User: The target is the transcriptional regulator WhiB: MLDSWRARAACQNVDPDLFFPVGTGAPALIQADEAKEICRGCPVREECLRWAMDDSRQVTGVWGGLREDERRALKRRDRRRADRAN

The starting antibody Fv is: VH: QVQLVQSGAEVKKPGASVKVSCKGSGYTFIDSYMHWVRQAPGQRLEWIGEIFPEDRATYYNQKFKGRVTLTVDISASTAYMELSSLRSEDTAVYYCARLNTGIEYSYFFDVWGQGTLVTVSS VL: DVVMTQSPLSLPVTPGEPASISCRSSQSVTFSGGNSYLNWYLQKPGQSPQLLIYGASNRASGVPDRFSGSGSGTDFTLKISRVEAEDVGVYYCMQTLQEPYTFGQGTKVEIK

Predicted starting complex, target first:
């Protein structure tokens, strides 16, 4: 059974390859920006991001409006904040 | 406060190599692309290339025809640019610069190193 | 490569007067949602470049509001409403849509 939020995602009507830039550097950053623009209008963007941020998953590409490297940087920041809160 | 501090001026002969360092502080080094730009006397700024410290992926301006190598030492928060087979026209100030990608749909150099003068003369 | 062309290349100004600098790109640097990958830098004498404007029209932190940027597509303008002595230096536009990133020739602003 498909996740219910995926059925509402704006990216369903767009070439899925757009969301998976190959490589890093400026060409990949610009492609990711195009994908992020689609995510900006997506009614389930927050659910999509939450799904991709789950530590049990190792997803690539743009999910919930964030690049793979941005999600890794967020996890590093959240870990630092948790450490300070102790 | 974010800072990029570069190694000192260098004088080289044609055919030699130079390696310029750029130490970043005040931010998480692996989160940001590091770029290199040069400025020959009286000339416009010229982009050399980029490196993403997290995975060490690089992309170079083809003008340098494989003469440039960008590397990082993540534990030292330091980026390096090595330029080989130096020519007199490589005399320039070399800058490192951090690319800001944190503002959506906008990329810009928000912090620059102080510059490193490389003089190539016979 | 995207060619960036600035005019004028030299701009002597009396203090208190406005200044305007044009930057034209050989192809559009406006993409995704109308976002322009166009930045302006100032290089003061003896210093590294410093960011003034990003995304064509957004002032960087600490940049006075006498600086403004506008434009889209291939035509961009930097304006200084009242030039001050500390504004002297060389102004560069730069595009970050396509590698290699490219800069304009520079516009040298100096006090008359």
């Amino acid at each position: 059974m498909l996740d219910s939020w995926r059925a509402r995602a704006a990216c369903q009507n767009v070439d899925p390859d757009l969301f998976f830039p190959v490589g890093t550097g400026a060409p990949a950053l610009i492609q990711a920006d195009e994908a992020k623009e689609i995510c900006r209008g997506c009614p389930v963007r927050e659910e999509c991001l939450r799904w991709a941020m789950d530590d049990s998953r190792q997803v690539t590409g743009v999910w919930g409006g964030l690049r793979e490297d941005e999600r890794r940087a967020l996890k590093r920041r959240d870990r630092r904040r948790a450490d300070r809160a102790n | 406060q974010v800072q990029l501090v570069q190694s000192g001026a260098e004088v080289k002969k044609p055919g030699a190599s130079v390696k310029v360092s750029c130490k970043g502080s005040g931010y998480t080094f692996i989160d940001s692309y590091m770029h290199w730009v040069r400025q020959a006397p009286g000339q416009r700024l010229e982009w050399i290339g980029e490196i993403f410290p997290e995975d060490r992926a690089t992309y170079y301006n083809q003008k340098f025809k494989g003469r440039v190598t960008l590397t990082v030492d993540i534990s030292a928060s330091t980026a390096y640019m090595e330029l080989s087979s130096l020519r007199s026209e490589d005399t320039a100030v070399y800058y490192c610069a951090r690319l800001n990608t944190g503002i959506e749909y906008s990329y810009f150099f928000d912090v620059w190193g102080q510059g490193t003068l490389v003089t190539v003369s016979s | 490569d995207v060619v960036m062309t600035q005019s004028p290349l030299s701009l002597p100004v009396t203090p208190g007067e406005p200044a305007s600098i044009s930057c034209r790109s050989s192809q559009s640097v406006t993409f995704s949602g109308g976002n322009s990958y166009l930045n302006w830098y100032l290089q003061k004498p003896g210093q590294s470049p410093q960011l003034l404007i990003y995304g064509a029209s957004n002032r960087a932190s600490g940049v006075p509001d006498r600086f403004s940027g506008s434009g889209s597509g291939t035509d961009f303008t930097l304006k200084i409403s009242r030039v001050e002595a500390e504004d002297v230096g060389v102004y560069y536009c730069m595009q970050t849509l396509q590698e290699p990133y490219t800069f304009g020739q520079g516009t040298k602003v100096e006090i008359k």

All structures and outcomes here are computed predictions, and none has been confirmed by experiment. Numbering is sequential along each chain, with H: and L: marking the binder's heavy and light chains and target residues unprefixed.

What does L:E99H do?

Expert: The design ranks better than the start and becomes the parent sequence. In CDR-L3, L:Glu99 rests against the target's Ala26 and hydrogen-bonds to its backbone. Histidine gives up that bond but lies against both Gly25 and Ala26. Elsewhere, H:Tyr59 meets Thr24 and Gly25, bonding to the Thr24 backbone, while H:Tyr105 loses Arg40. A closer fit around this target loop may explain the gain.

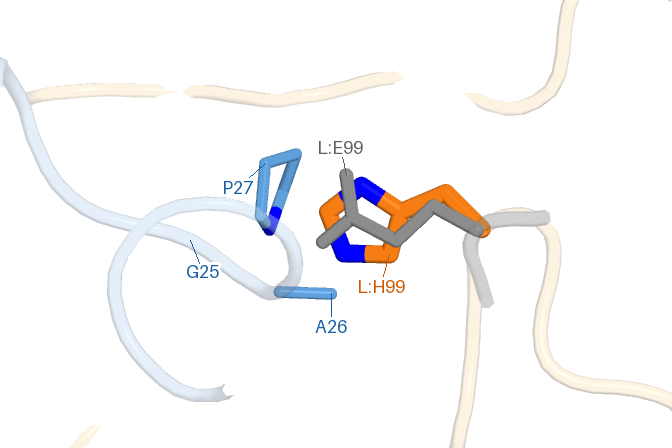
L:E99H beside Gly25, Ala26 and Pro27, with the old side chain gray, the new one orange and target residues blue. Each close-up shows one of several predicted models, with close polar atoms joined by dashes; the text counts only contacts that most of the models share.

User: What about H:Y105F + L:F31K?

Expert: Computed binding goes up, and both swaps are carried forward. In CDR-H3, H:Tyr105 hydrogen-bonds to Glu37 and the Lys36 backbone. Phenylalanine drops those bonds, stays against Asp33, Lys36 and Glu37, and reaches Arg40. In CDR-L1, L:Lys31 keeps the old ring's contact with Ile30 and adds a salt bridge to Glu34. Lysine's long, charge-tipped chain plausibly suits a hydrophobic spot beside an acid, though neither swap can be credited alone.

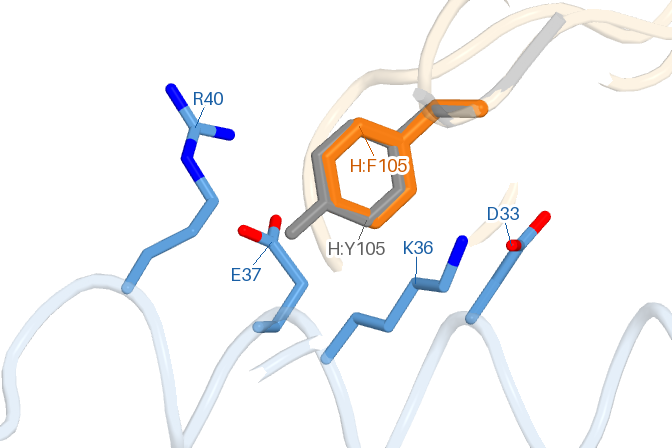
H:Y105F with target residues Asp33, Lys36, Glu37 and Arg40.

User: How does H:E54D + L:Y37F fare?

Expert: It is far more likely to bind, by the model, and becomes the parent sequence. The shorter H:Asp54 in CDR-H2 preserves glutamate's salt bridges to Arg72 and Arg76. L:Phe37 in CDR-L1 still touches Ile30 but lacks tyrosine's hydrogen bond to Asp33.

Elsewhere, H:Tyr33 settles against Gly25 and bonds to its backbone, H:Glu104 comes near the like-charged Asp33, and contacts disappear between H:Asp31 and Ala73, H:Tyr59 and Gly25, and H:Thr101 and Arg67. These mixed changes don't readily explain so large a gain.

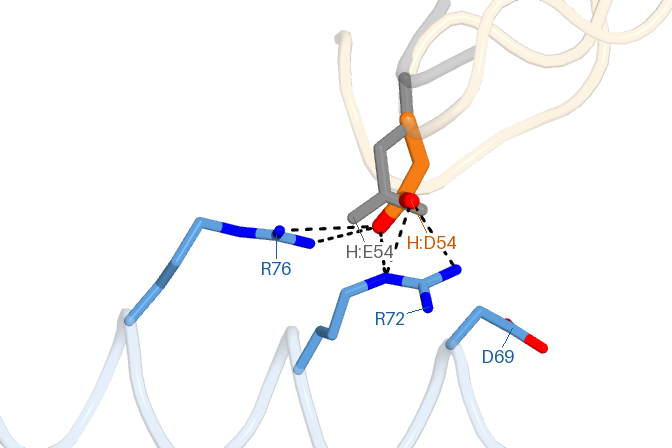
H:E54D near Asp69, Arg72 and Arg76.

User: What happens with H:E104P + L:H99A?

Expert: This design ranks far worse, so the parent sequence stays. H:Glu104 in CDR-H3 forms salt bridges with Lys36 and Arg40, whereas proline only grazes Asp33. L:His99 leans on Pro27 in the parent sequence, and alanine finds no lasting contact. Either loss could matter, and new backbone bonds from H:Tyr107 to Leu29 and Ile30 apparently don't compensate.

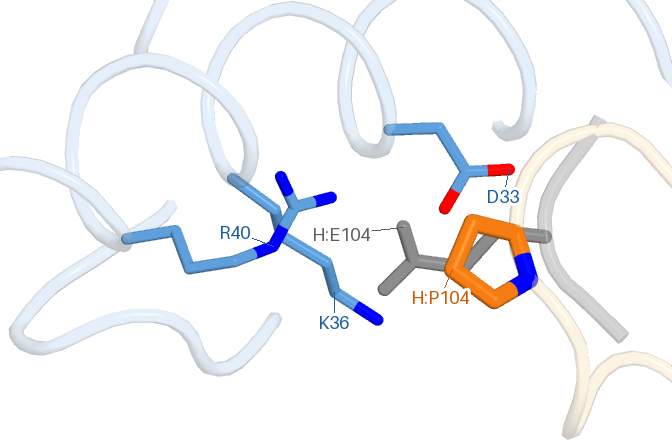
H:E104P alongside Asp33, Lys36 and Arg40.

User: And H:Y107R?

Expert: Computed binding goes down sharply, and the swap is dropped. H:Tyr107 in CDR-H3 nestles against Ala26, Leu29 and Ile30 while hydrogen-bonding to Asp33. With arginine, the model cannot place the binder confidently, so the new contacts are unknown. A flexible, charged side chain is probably a poor substitute for a ring on this hydrophobic patch.

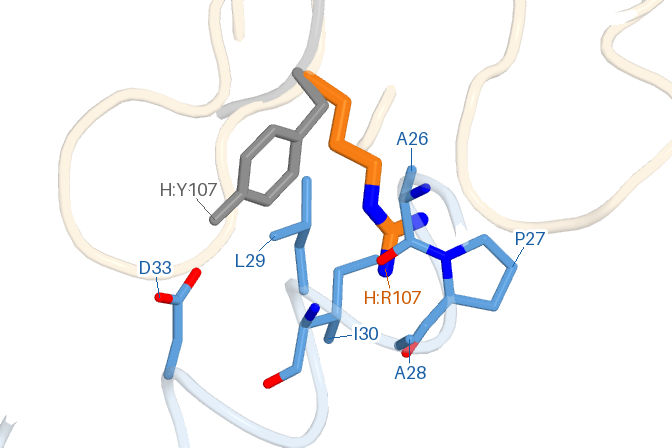
H:Y107R laid onto the parent sequence's pose, with Ala26, Leu29, Ile30 and Asp33.

User: What does L:H99Y give?

Expert: It ranks worse and is not kept. Tyrosine retains histidine's contact with Pro27, extends to Gly25 and Ala26, and bonds to the Ala26 backbone. Meanwhile, H:Glu104 trades its Lys36 salt bridge for simple contact, and H:Tyr107 leaves Ala26 while gaining a bond to the Leu29 backbone. The larger ring may buy its local contacts at a cost elsewhere.

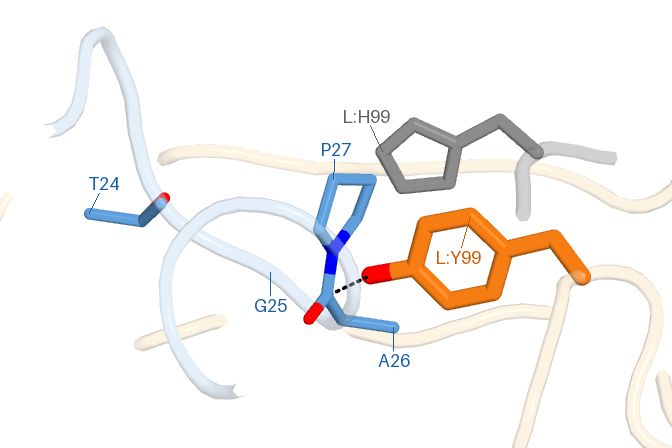
L:H99Y with Thr24, Gly25, Ala26 and Pro27.

User: How about H:D31Y?

Expert: By the model, the design is much less likely to bind, and the parent sequence stands. H:Asp31 in CDR-H1 makes a salt bridge with Arg76, and the tyrosine variant has no reliable predicted arrangement. Losing the negative charge beside this arginine is a likely cause, though added bulk could contribute.

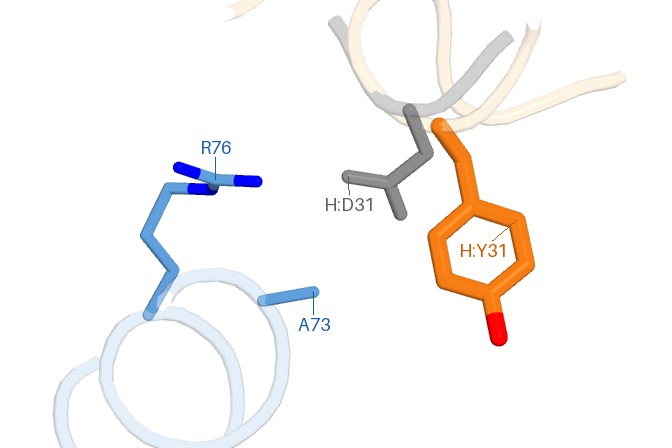
H:D31Y overlaid on the parent sequence's pose, near Ala73 and Arg76.

User: What comes of H:E104P + H:F105G?

Expert: Computed binding goes down, so neither swap is retained. In the parent sequence, H:Phe105 lies along the target helix over Ile30, Asp33, Glu34 and Glu37, with its backbone bonded to Asp33. Glycine merely brushes Asp33, and proline loses the H:Glu104 salt bridges without a stable replacement. H:Tyr107 gains a bond to the Leu29 backbone, but the stripped-down loop seems to cover the helix less well.

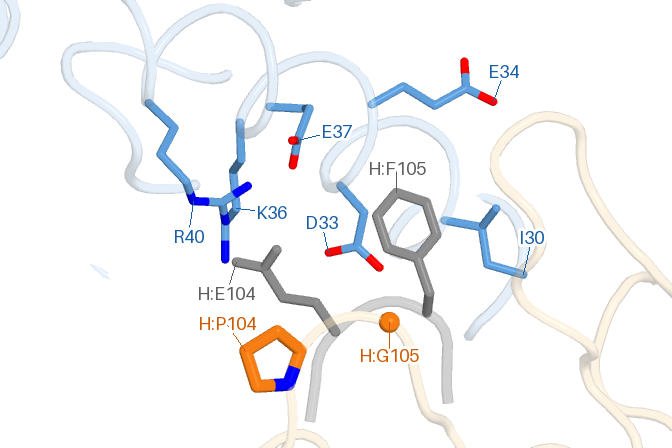
H:E104P + H:F105G facing Ile30, Asp33, Glu34, Lys36, Glu37 and Arg40.

User: And H:F52N + H:D54Y?

Expert: That pair ranks far worse and is set aside. In CDR-H2, H:Phe52 sits against Asp69, while asparagine holds no consistent contact. Tyrosine still touches Arg72 but cannot make the salt bridges that H:Asp54 forms with Arg72 and Arg76. H:Ile30 also loses Arg76. Lost charge pairing is a plausible cause, but it can't be separated from the loss of the H:Phe52 ring.

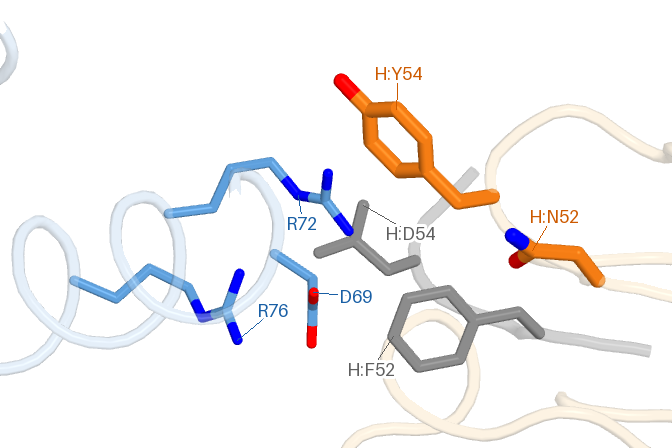
H:F52N + H:D54Y beside Asp69, Arg72 and Arg76.

User: What is the effect of H:Y33E?

Expert: Computed binding drops steeply, and tyrosine stays. H:Tyr33 in CDR-H1 hydrogen-bonds to Thr24 and the Gly25 backbone and presses against Gly25 and Leu29. The glutamate design yields no trustworthy placement. Glutamate offers neither a ring nor a hydroxyl donor, which may be what this junction of loop and helix needs.

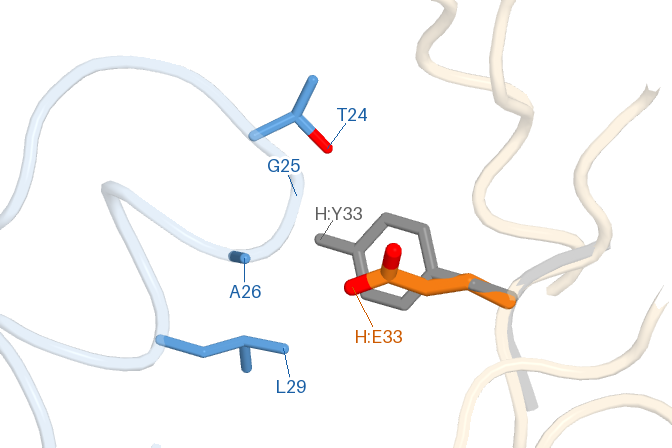
H:Y33E superimposed on the parent sequence's pose, with Thr24, Gly25, Ala26 and Leu29.

User: How does L:F37M + L:T96I compare?

Expert: It ranks about the same, leaving the parent sequence unchanged. Methionine contacts Ile30 as L:Phe37 does. In CDR-L3, L:Thr96 only skims Ala26 and Ile30, whereas isoleucine sits against Ala26. H:Tyr107 loses its own Ala26 contact, and H:Ala57 picks up Thr24. This looks like an even exchange of mostly nonpolar contacts.

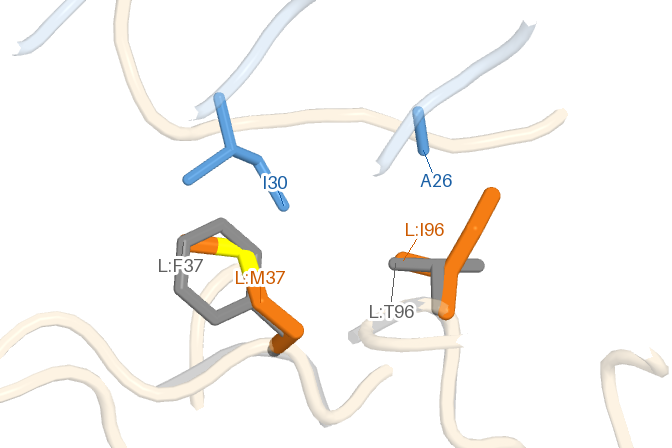
L:F37M + L:T96I next to Ala26 and Ile30.

User: What about L:L97F?

Expert: The model finds it far less likely to bind, so leucine remains. L:Leu97 in CDR-L3 makes only glancing contact with Pro27 and Ile30, yet with phenylalanine the binder's position becomes uncertain. The contacts don't explain this, though the rigid, larger ring may lack room.

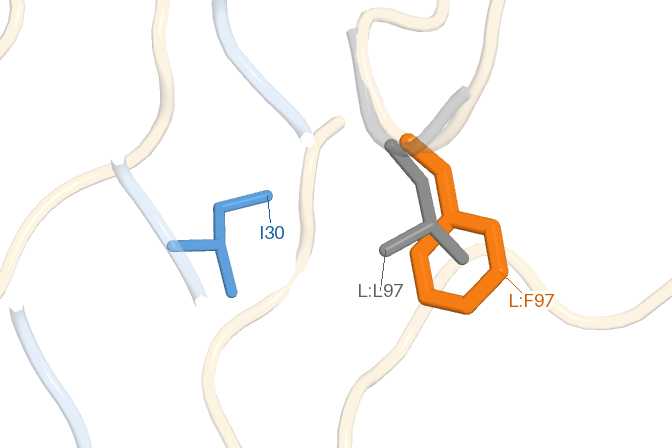
L:L97F laid onto the parent sequence's pose, beside Ile30.

User: What happens with H:E104H + H:F105N?

Expert: The design ranks far worse and is discarded. It replaces both the acid that pairs with Lys36 and Arg40 and the ring that covers the helix from Ile30 to Glu37. No dependable structure emerges to show what histidine and asparagine do instead, and either swap could be responsible.

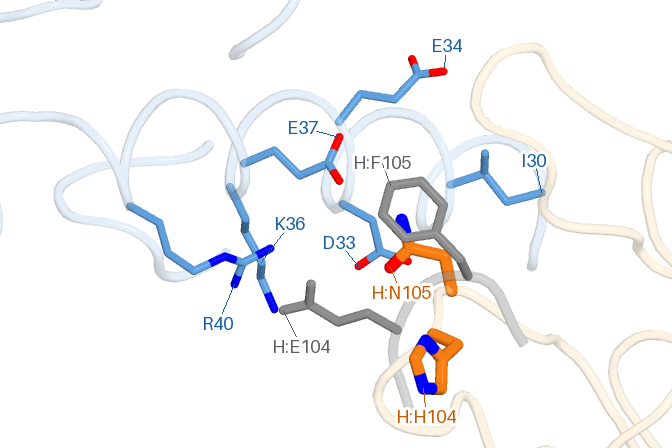
H:E104H + H:F105N overlaid on the parent sequence's pose, with Ile30, Asp33, Glu34, Lys36, Glu37 and Arg40.

User: And H:Y33Q?

Expert: Computed binding goes down by a large margin, and the swap is rejected. The prediction is too uncertain to show glutamine taking over tyrosine's contacts with Thr24, Gly25 and Leu29. Since neutral glutamine fares badly just as glutamate does, charge alone is unlikely to be the problem. The ring's shape and the reach of its hydroxyl fit both results.

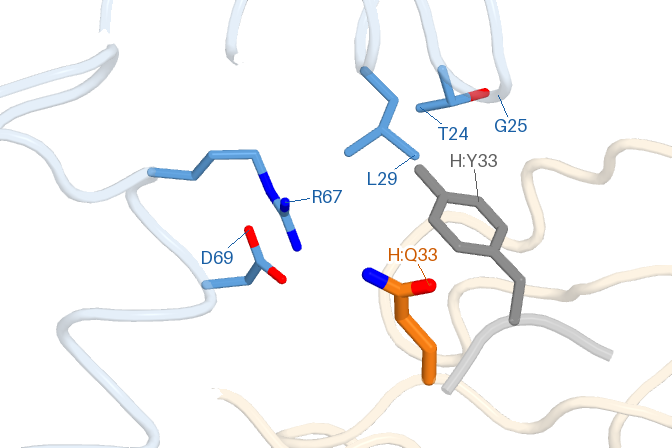
H:Y33Q among Thr24, Gly25, Leu29, Arg67 and Asp69.

User: What does H:F105L do?

Expert: It is much less likely to bind, by the model, and phenylalanine is kept. H:Phe105 spans Ile30, Asp33, Glu34 and Glu37, while the leucine design cannot be positioned with confidence. Hydrophobicity alone therefore seems insufficient. Size is no simple explanation either, because glycine here, together with H:E104P, costs less. The contacts leave that difference unexplained.

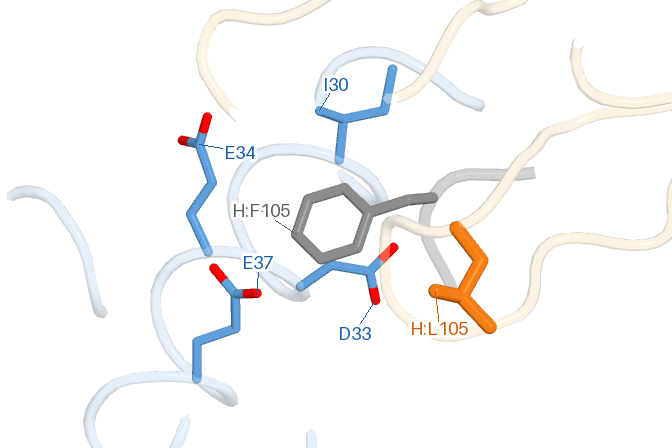
H:F105L superimposed on the parent sequence's pose, near Ile30, Asp33, Glu34 and Glu37.

User: How does H:E50S fare?

Expert: It ranks far worse and is not carried forward. H:Glu50 in CDR-H2 hydrogen-bonds to the Gly25 backbone, while the shorter serine makes no persistent contact. H:Tyr33 also loses its hold on Gly25, and H:Glu104 its salt bridge to Lys36, although H:Phe52, H:Tyr59 and H:Thr101 gain contacts. Glutamate may help seat the target loop against H:Tyr33.

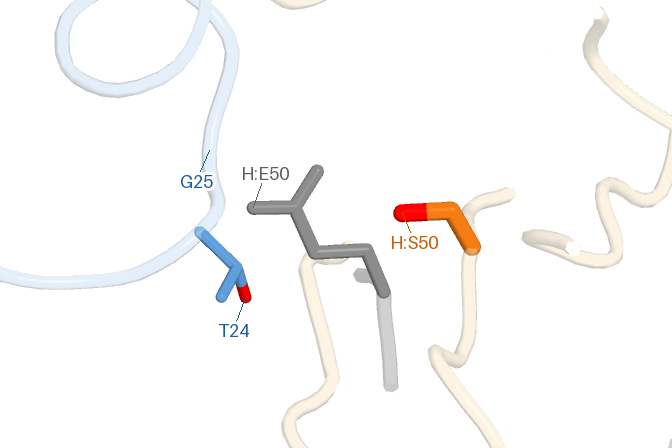
H:E50S beside Thr24 and Gly25.

User: Which design ranks highest overall, and what does this target want from a binder?

Expert: The best design carries H:E54D + H:Y105F + L:F31K + L:Y37F + L:E99H. It ranks far better than the start, and its interface is predicted with confidence.

Its sequence is: VH: QVQLVQSGAEVKKPGASVKVSCKGSGYTFIDSYMHWVRQAPGQRLEWIGEIFPDDRATYYNQKFKGRVTLTVDISASTAYMELSSLRSEDTAVYYCARLNTGIEFSYFFDVWGQGTLVTVSS VL: DVVMTQSPLSLPVTPGEPASISCRSSQSVTKSGGNSFLNWYLQKPGQSPQLLIYGASNRASGVPDRFSGSGSGTDFTLKISRVEAEDVGVYYCMQTLQHPYTFGQGTKVEIK

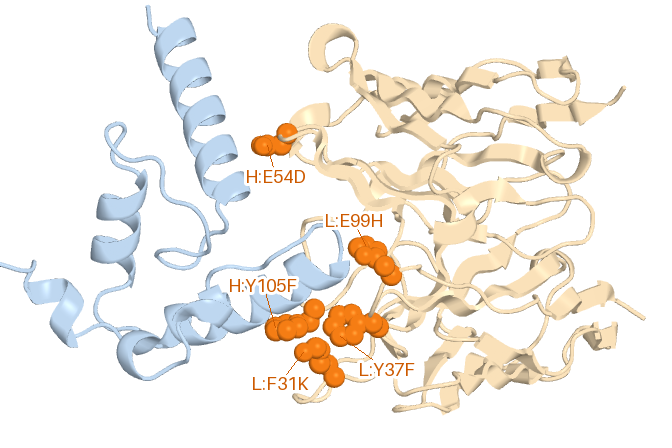
The whole final complex, with the target pale blue, the binder pale orange and side chains that differ from the start as orange spheres.

The predictions favor aromatic side chains along the target's Thr24–Gly25 loop and the helix that follows. H:Tyr33 and H:Tyr107 combine ring contact with hydrogen bonds, H:Phe105 covers the helix face, and L:Tyr101 meets Ala26 and Pro27. H:Glu50 reaches the loop backbone, and histidine is the preferred residue of those tried at L:99.

They also favor complementary charges: H:Asp31 and H:Asp54 at the Arg72 and Arg76 patch, H:Glu104 toward Lys36 and Arg40, and L:Lys31 toward Glu34. Except for H:Asp31, that evidence comes from paired swaps. Nonpolar alternatives at L:37 and L:96 appear tolerated together.

The predictions argue against removing those acids, replacing H:Tyr33 or H:Tyr107 with flexible polar or charged side chains, substituting leucine for H:Phe105, and putting bulkier rings at L:97 or L:99.